Minibinder design against a bacterial HAD family hydrolase

Target hydrolase sequence: MCASFTPFAWGDDGHRDRRTDVSGGAALAVSLVTLVSFDIDGTLEVGDPPGIVPIALVRTAKRLGYVVGSCSDRPISYQRDLWERLHIAVDFTVLKHQLADVKGRFQAAAYYHIGDTDIDDYFATGAGFSFLRADAPARRLWPSNLFAEPPA

Starting binder sequence: QSNLEKFKKGVKQLKKEKKKFLKDLKKEIKESGGSMSKKKVKDYIKEFAEIQKIKMQYLQIKYGVKPPQ

The predicted pose of the binder on its target:
């Protein structure tokens, strides 16, 4: 059981078939990826109220090999059920005050939280995340390559 | 607006969130047709209460006021 999950799930060369657990830390530092946390309500198009972030963007983050999850005021099981219905295998689901725990669980080159309120900003900043506001004017200020896929 | 007025507005928003949470929970219990366990309901309420407490602390810090009694 303890070694059943895949230690490498991403990489520029696709799915590297290395079955070692995370204890192989000597090789991982040069391949750290981006981590993106999504609020749900007011942020994702499937939230209530709905936000501007389409689910296609979350799928893009997964294709880019990012560590992806949700950070929401919604109960944990609600968040898990949402992702299950969307057929997206996220890496974490947390409450807004638990965002710092995500940083302890995953190493990444950059940490972003995408949300729509000042309280999202507060929790993200307090956890050492860069906050990206999910509204149309602020969307233009996001890092321009964050969700850019290389050409096929 | 004063910090006290901004704090009161924030508290009013938290009360609106509580009403919405209770409405959504009742709806989910109804729509589950009995599949939503008592433990899942308790976990929902506990997690919501944790967030509400932390949001109140945020308002107190941001606006420099004590919570109303």
């Amino acid at each position: 059981m303890c070694a059943s999950f895949t230690p490498f799930a991403w990489g520029d060369d696709g799915h590297r078939d290395r079955r070692t657990d995370v204890s192989g830390g000597a090789a991982l530092a040069v391949s750290l990826v981006t981590l993106v946390s999504f609020d749900i309500d007011g942020t994702l198009e499937v939230g209530d109220p709905p936000g501007i972030v389409p689910i296609a963007l979350v799928r893009t983050a997964k294709r880019l090999g990012y560590v992806v999850g949700s950070c929401s005021d919604r109960p944990i099981s609600y968040q898990r059920d949402l992702w299950e219905r969307l057929h997206i295998a996220v890496d974490f689901t947390v409450l807004k005050h638990q965002l710092a725990d995500v940083k302890g669980r995953f190493q990444a080159a950059a940490y972003y939280h995408i949300g729509d309120t000042d309280i999202d900003d507060y929790f993200a900043t307090g956890a050492g995340f860069s906050f990206l506001r999910a509204d149309a004017p602020a969307r233009r200020l996001w890092p321009s390559n964050l969700f850019a896929e290389p050409p096929a | 607006q004063s910090n006290l007025e901004k704090f009161k507005k924030g508290v009013k928003q938290l009360k609106k969130e509580k009403k919405k949470f209770l409405k959504d929970l009742k709806k989910e219990i109804k729509e589950s047709g009995g599949s939503m366990s008592k433990k899942k309901v308790k976990d929902y309420i506990k997690e919501f209460a944790e967030i509400q407490k932390i949001k109140m602390q945020y308002l107190q810090i941001k606006y420099g006021v004590k919570p109303p009694q």

The 69-residue binder meets the target mainly through its second helix. Binder Y44, E47 and I51 cover a patch around target P75, I76 and L95, while binder I54 and Y58 continue across target H97, I119, Y122 and F123. Target acids D48, D81, D73 and D118 pair with binder K20, K40, K55 and K62, respectively.

All structures and binding effects here come from computation, not experiment. Each step modifies the reference, meaning the best design so far, and its swaps carry forward only if the variant improves on it.

Step 1. K20E/I29V/Y58E changes a lysine paired with target D48, an isoleucine with no lasting target contact, and a tyrosine resting on target I119 and Y122. The variant is predicted to bind more weakly than the starting design. It has no reliable placement, so new contacts cannot be read. An acid facing D48 and a charge on a hydrophobic patch are both plausible costs.

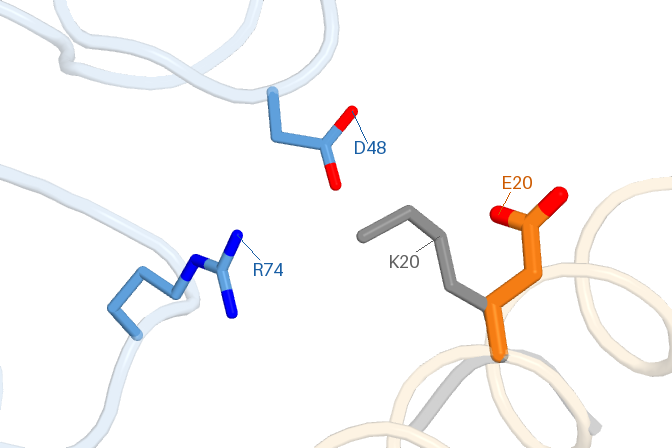
K20E overlaid on the reference pose near target D48 and R74, with the old side chain gray, the new one orange and target residues blue. Dashes in these pictures mark polar contacts in a single prediction; the text goes by what most predictions agree on, which may be fewer bonds.

Step 2. In K18R/E47Q/I54H, binder K18 has no regular partner, E47 lies against target P75, I76 and L95 and hydrogen-bonds to the I76 backbone, and I54 meets target H97 and F123. The set outperforms in silico and becomes the reference. Q47 and H54 keep those contacts, and R18 stays free. Elsewhere, binder D24 and E28 lose unfavorable approaches to target acids, though D24 also loses its salt bridge to target R74. Less negative charge may suit this acidic site, but no single swap can take the credit.

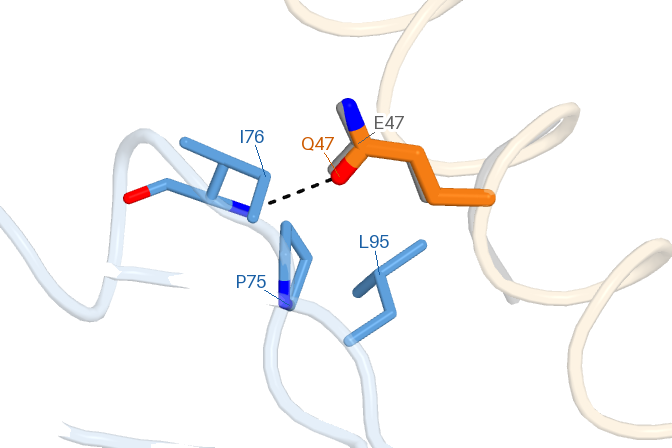
E47Q beside target P75, I76 and L95.

Step 3. K40T/Q47I/I51A replaces the lysine paired with target D81, the glutamine bonded to the target I76 backbone, and the isoleucine against target L95, K96 and H97. Predicted binding is far weaker, and no dependable pose emerges. The loss of a salt bridge, a hydrogen bond or hydrophobic bulk could each contribute.

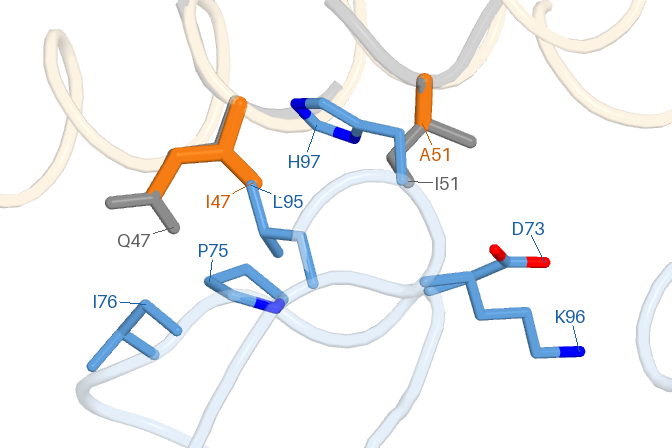
Q47I and I51A overlaid on the reference pose near target P75, I76, L95 and H97.

Step 4. I51M/Y58R/K62R alters the binder's contacts with the target's L95 to H97 stretch, I119/Y122 patch and D118, respectively. The combination is predicted to be strongly deleterious. The binder's position is uncertain; long, flexible side chains may fit these surfaces less well than isoleucine and tyrosine do.

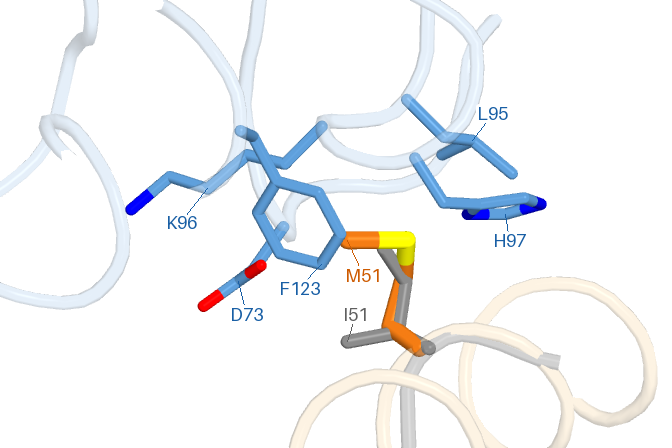
I51M overlaid on the reference pose among target D73, L95, K96, H97 and F123.

Step 5. Y58Q alone replaces the ring lying on target I119 and Y122. This variant is predicted to bind much worse and cannot be placed reliably. The single swap shows that position 58 matters, probably because a polar amide cannot reproduce tyrosine's broad contact with these side chains.

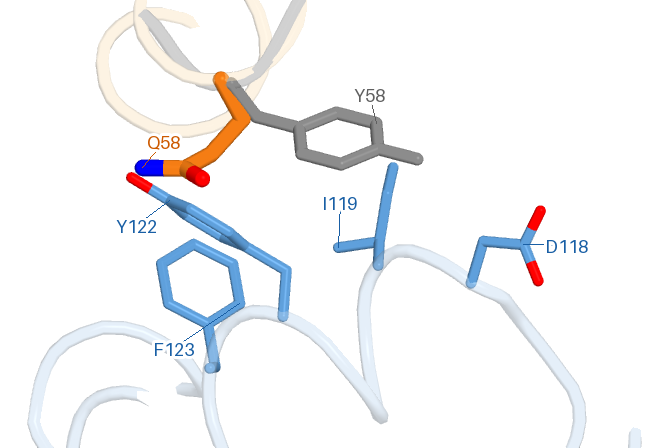
Y58Q overlaid on the reference pose near target D118, I119, Y122 and F123.

Step 6. Y44F removes the hydroxyl from the binder ring that sits against target P75. It underperforms in silico by a wide margin. F44 still touches P75, and binder D24 even regains its salt bridge to target R74. The hydroxyl appears important, but the contacts do not explain why.

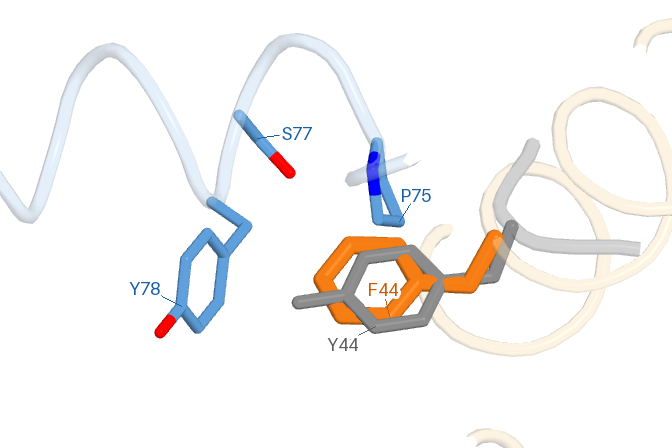
Y44F beside target P75, S77 and Y78.

Step 7. I51V trims one carbon from the side chain touching target L95, K96 and H97. The variant is predicted to bind more tightly and is the new reference. V51 contacts target D73 and L95, while binder K20 now rests against target D48 and hydrogen-bonds to its backbone. Binder D24 also nears the like-charged D48. The smaller branched residue may let the helices seat more closely.

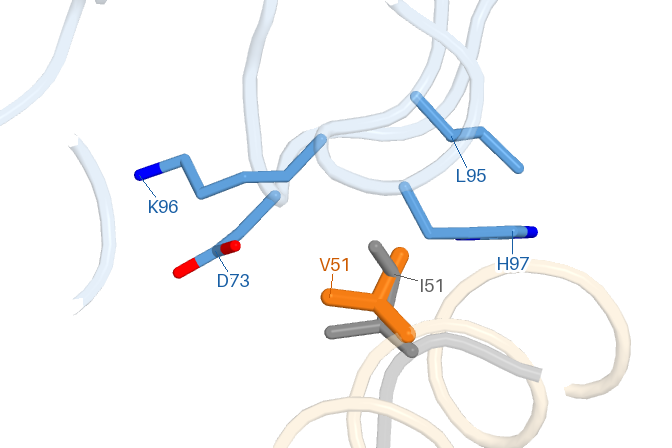
I51V among target D73, L95, K96 and H97.

Step 8. K40Y/Y44V/V51W changes the salt bridge to target D81, the ring on target P75, and the valine against target D73 and L95. Binding is predicted to be much weaker, with no trustworthy pose. Tryptophan may overfill the space at 51, although the missing charge and ring could matter as much.

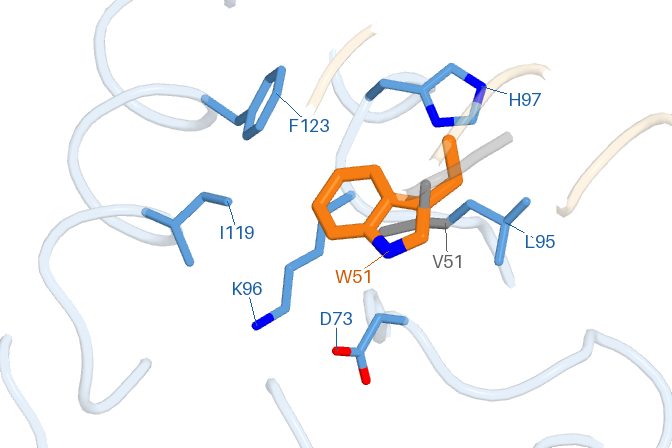
V51W with target D73, L95, H97, I119 and F123.

Step 9. Q47S shortens the residue that spans target P75, I76 and L95 and bonds to the I76 backbone. The swap is predicted to be highly deleterious. Serine still touches P75 and L95 but loses I76, hydrogen bond included. Binder K20 also loses its backbone bond to target D48, and binder K55 leaves target F123. Polarity alone seems insufficient without the length to reach I76.

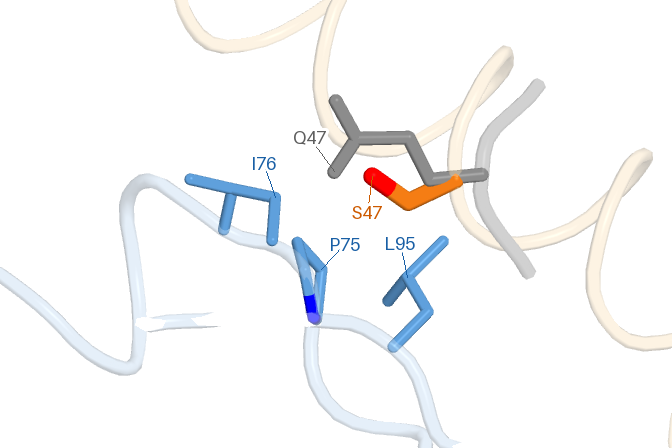
Q47S beside target P75, I76 and L95.

Step 10. D24E/E50Q/V51F involves an aspartate that pairs with target R74 in this reference, a glutamate grazing target L95 and H97, and the valine on target D73 and L95. The design is predicted to bind far worse. Its placement is unresolved, so crowding by a ring at 51 is only a possible cause, as in step 8.

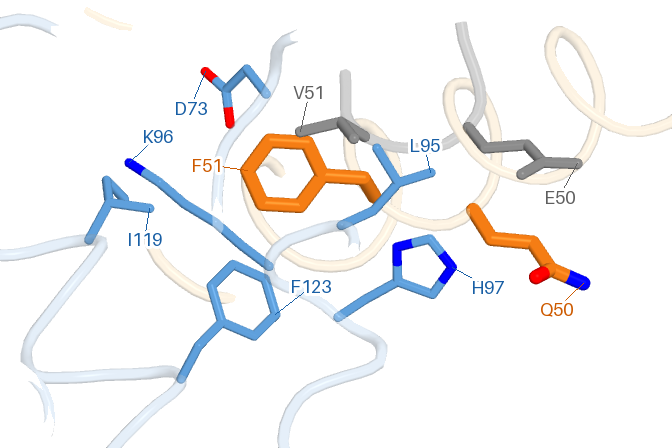
V51F and E50Q with target D73, L95, H97 and F123.

Step 11. K16R exchanges basic residues at a first-helix position with no persistent target contact. It is predicted to be neutral, and the reference keeps K16. Arginine finds no partner either, as fits a charge-preserving swap outside the interface.

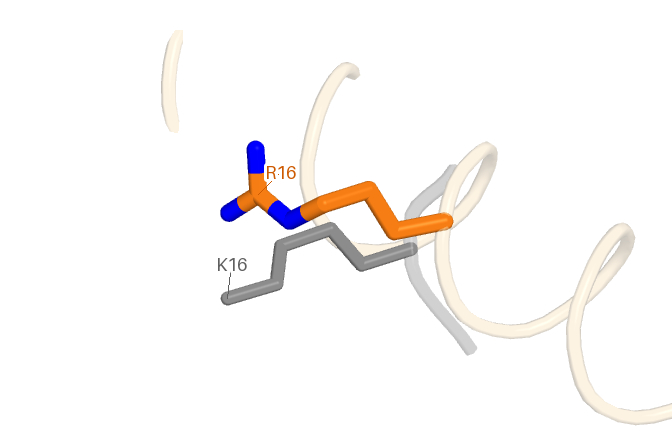
K16R, with no target residue near enough to draw.

Step 12. In E28D/Q47L/Y58F, the old residues brush target Y78, bond to the target I76 backbone, and cover target I119 and Y122, respectively. The variant greatly underperforms in silico and has no well-defined pose. Leucine's side chain cannot make glutamine's hydrogen bond, which may be enough to explain the result; the cost of removing the Y58 hydroxyl remains unknown.

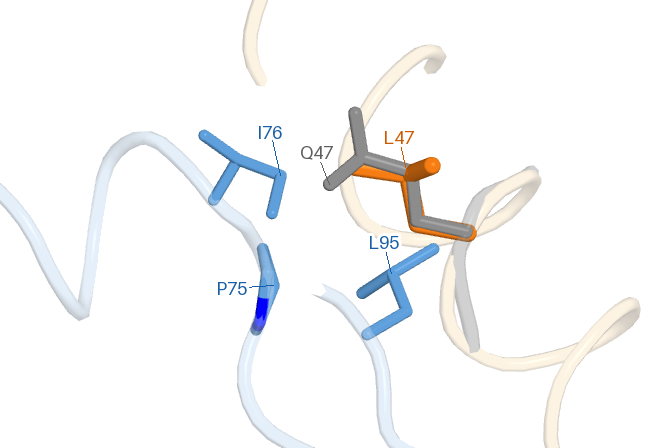
Q47L overlaid on the reference pose near target P75, I76 and L95.

Step 13. Q57P replaces a second-helix residue that makes no consistent target contact. The variant is predicted to bind more weakly. P57 only skims target Y122, and binder K20 loses its bond to the target D48 backbone. Proline lacks a backbone amide hydrogen and probably disturbs the helix next to binder Y58.

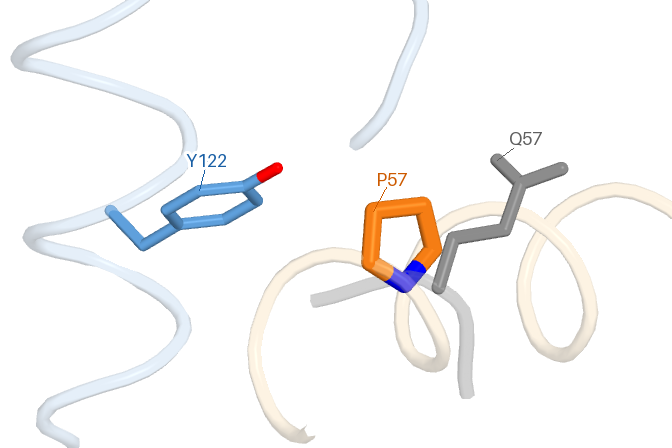
Q57P near target Y122.

Step 14. V41I/I45L/L59Y changes three second-helix residues, none in regular contact with the target. The set is predicted to be beneficial, and all three swaps enter the reference. Y59 reaches target I119, while I41 and L45 stay off the interface. Binder K20 gives up its close fit and backbone bond to target D48 but keeps the salt bridge. Wider coverage of I119 may help, as may changes within the binder; this step does not separate them.

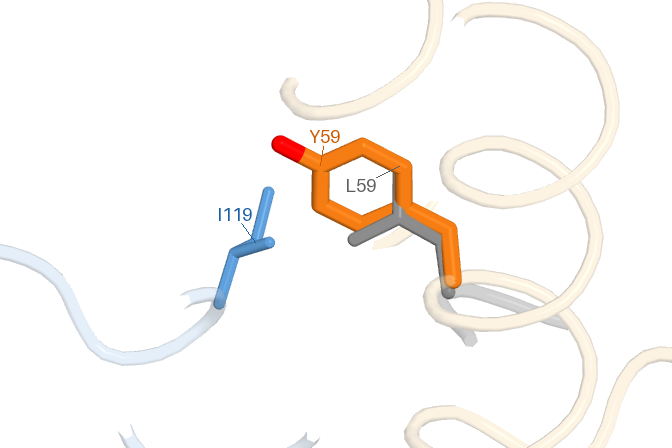
L59Y beside target I119.

Step 15. Y44V/Q47L/Y58M replaces the ring on target P75, the amide bonded to target I76, and the ring on target I119 and Y122. Much worse binding is predicted. The binder adopts a different pose, with V44 glancing off target L141, L47 faintly contacting target Y112, S130, L132 and P143, and M58 unpartnered. Hydrophobic character alone apparently does not hold it at the original site.

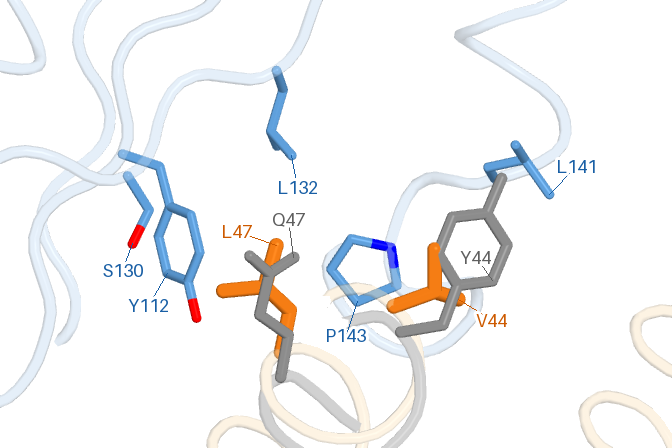
Q47L and Y44V, with the old binder overlaid on the new pose, near target Y112, S130, L132, L141 and P143.

Step 16. E28I/E50D/Y58L alters light contacts with target Y78 and with target L95, H97 and Q98, along with the ring on target I119 and Y122. It is predicted to bind far more weakly. No pose is convincing, but the result agrees with step 5 in suggesting that Y58 is hard to replace.

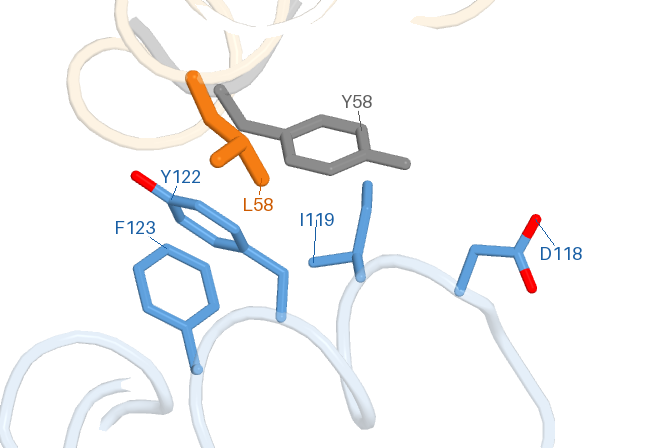
Y58L overlaid on the reference pose near target D118, I119, Y122 and F123.

Step 17. In E50Q/V51L/I61E, binder E50 grazes the target around H97, V51 sits on target D73 and L95, and I61 just reaches target Y122. The set underperforms heavily in silico. Q50 now lies against H97 and E61 hydrogen-bonds to Y122, while L51 keeps D73 but trades L95 for target F123. Leucine's shape or the new acid at 61 may outweigh the added contacts.

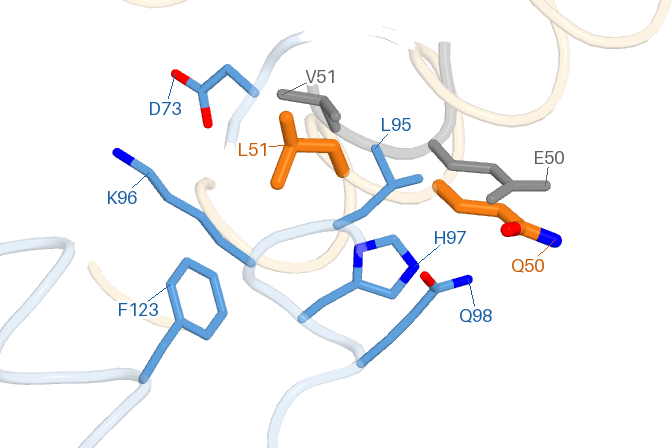
V51L and E50Q among target D73, L95, H97, Q98 and F123.

Step 18. E28M/Y44V/Y58I changes the glutamate at the edge of target Y78 and the tyrosines on target P75 and on I119 and Y122. Together they are predicted to be severely deleterious. M28 is unpartnered, V44 retains P75, and I58 touches I119, Y122 and F123. Binder K40, however, loses its salt bridge to target D81, and binder K55 approaches the like-charged target K96. Smaller side chains may reach the same patches only by shifting the helix unfavorably.

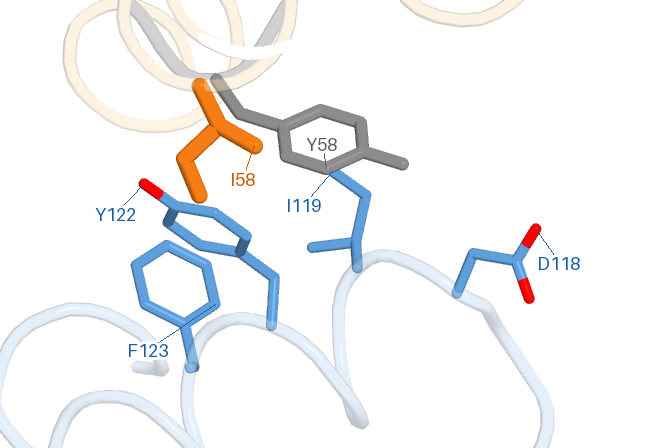
Y58I among target D118, I119, Y122 and F123.

Step 19. D24N/H54F/Y59I replaces the aspartate paired with target R74, the histidine on target H97 and F123, and the tyrosine on target I119. The variant is predicted to bind worse, so the reference stands. F54 keeps its partners, but N24 scarcely reaches R74 and I59 loses I119. Those losses may outweigh the restored bond from binder K20 to the target D48 backbone.

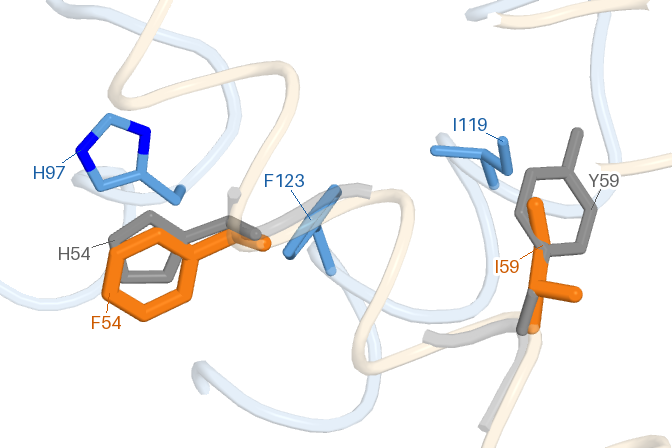
H54F and Y59I with target H97, I119 and F123.

The best design overall comes from step 14. It carries K18R/V41I/I45L/E47Q/I51V/I54H/L59Y and is predicted to bind far better than the start, with a confidently modelled interface.

Final binder sequence: QSNLEKFKKGVKQLKKERKKFLKDLKKEIKESGGSMSKKKIKDYLKQFAEVQKHKMQYYQIKYGVKPPQ

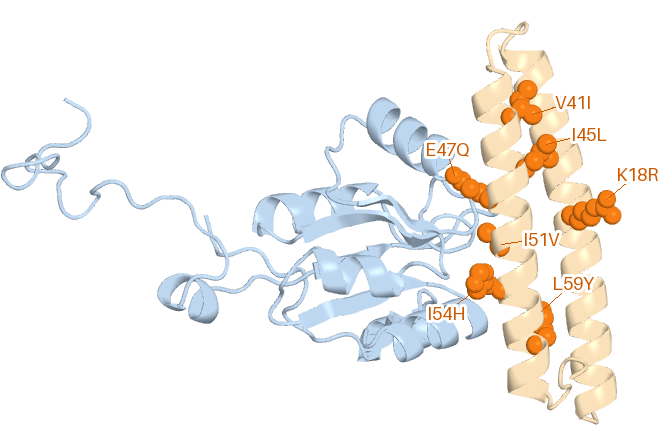
The final complex, with the target pale blue, the binder pale orange and side chains that differ from the start as orange spheres.

For this target, the predictions favor a helix anchored by binder positions 44, 47, 51 and 58, each supported by a single swap. Position 44 prefers tyrosine, hydroxyl included, against target P75. Position 47 suits a polar side chain long enough to bond to the target I76 backbone, such as glutamine. Position 51 favors compact, branched valine against target D73 and L95, and position 58 favors tyrosine over target I119 and Y122.

Binder H54, on target H97 and F123, and binder Y59, on target I119, extend this face, although both arrive with other swaps. Around it, the favored design keeps binder K20, K40, K55 and K62 opposite target D48, D81, D73 and D118, and binder D24 opposite target R74.

The predictions argue against replacing either anchoring tyrosine, shortening residue 47 or putting proline in the contact helix. On the less direct evidence of combined swaps, they also disfavor a nonpolar residue at 47, and alanine, leucine, methionine or an aromatic ring at 51.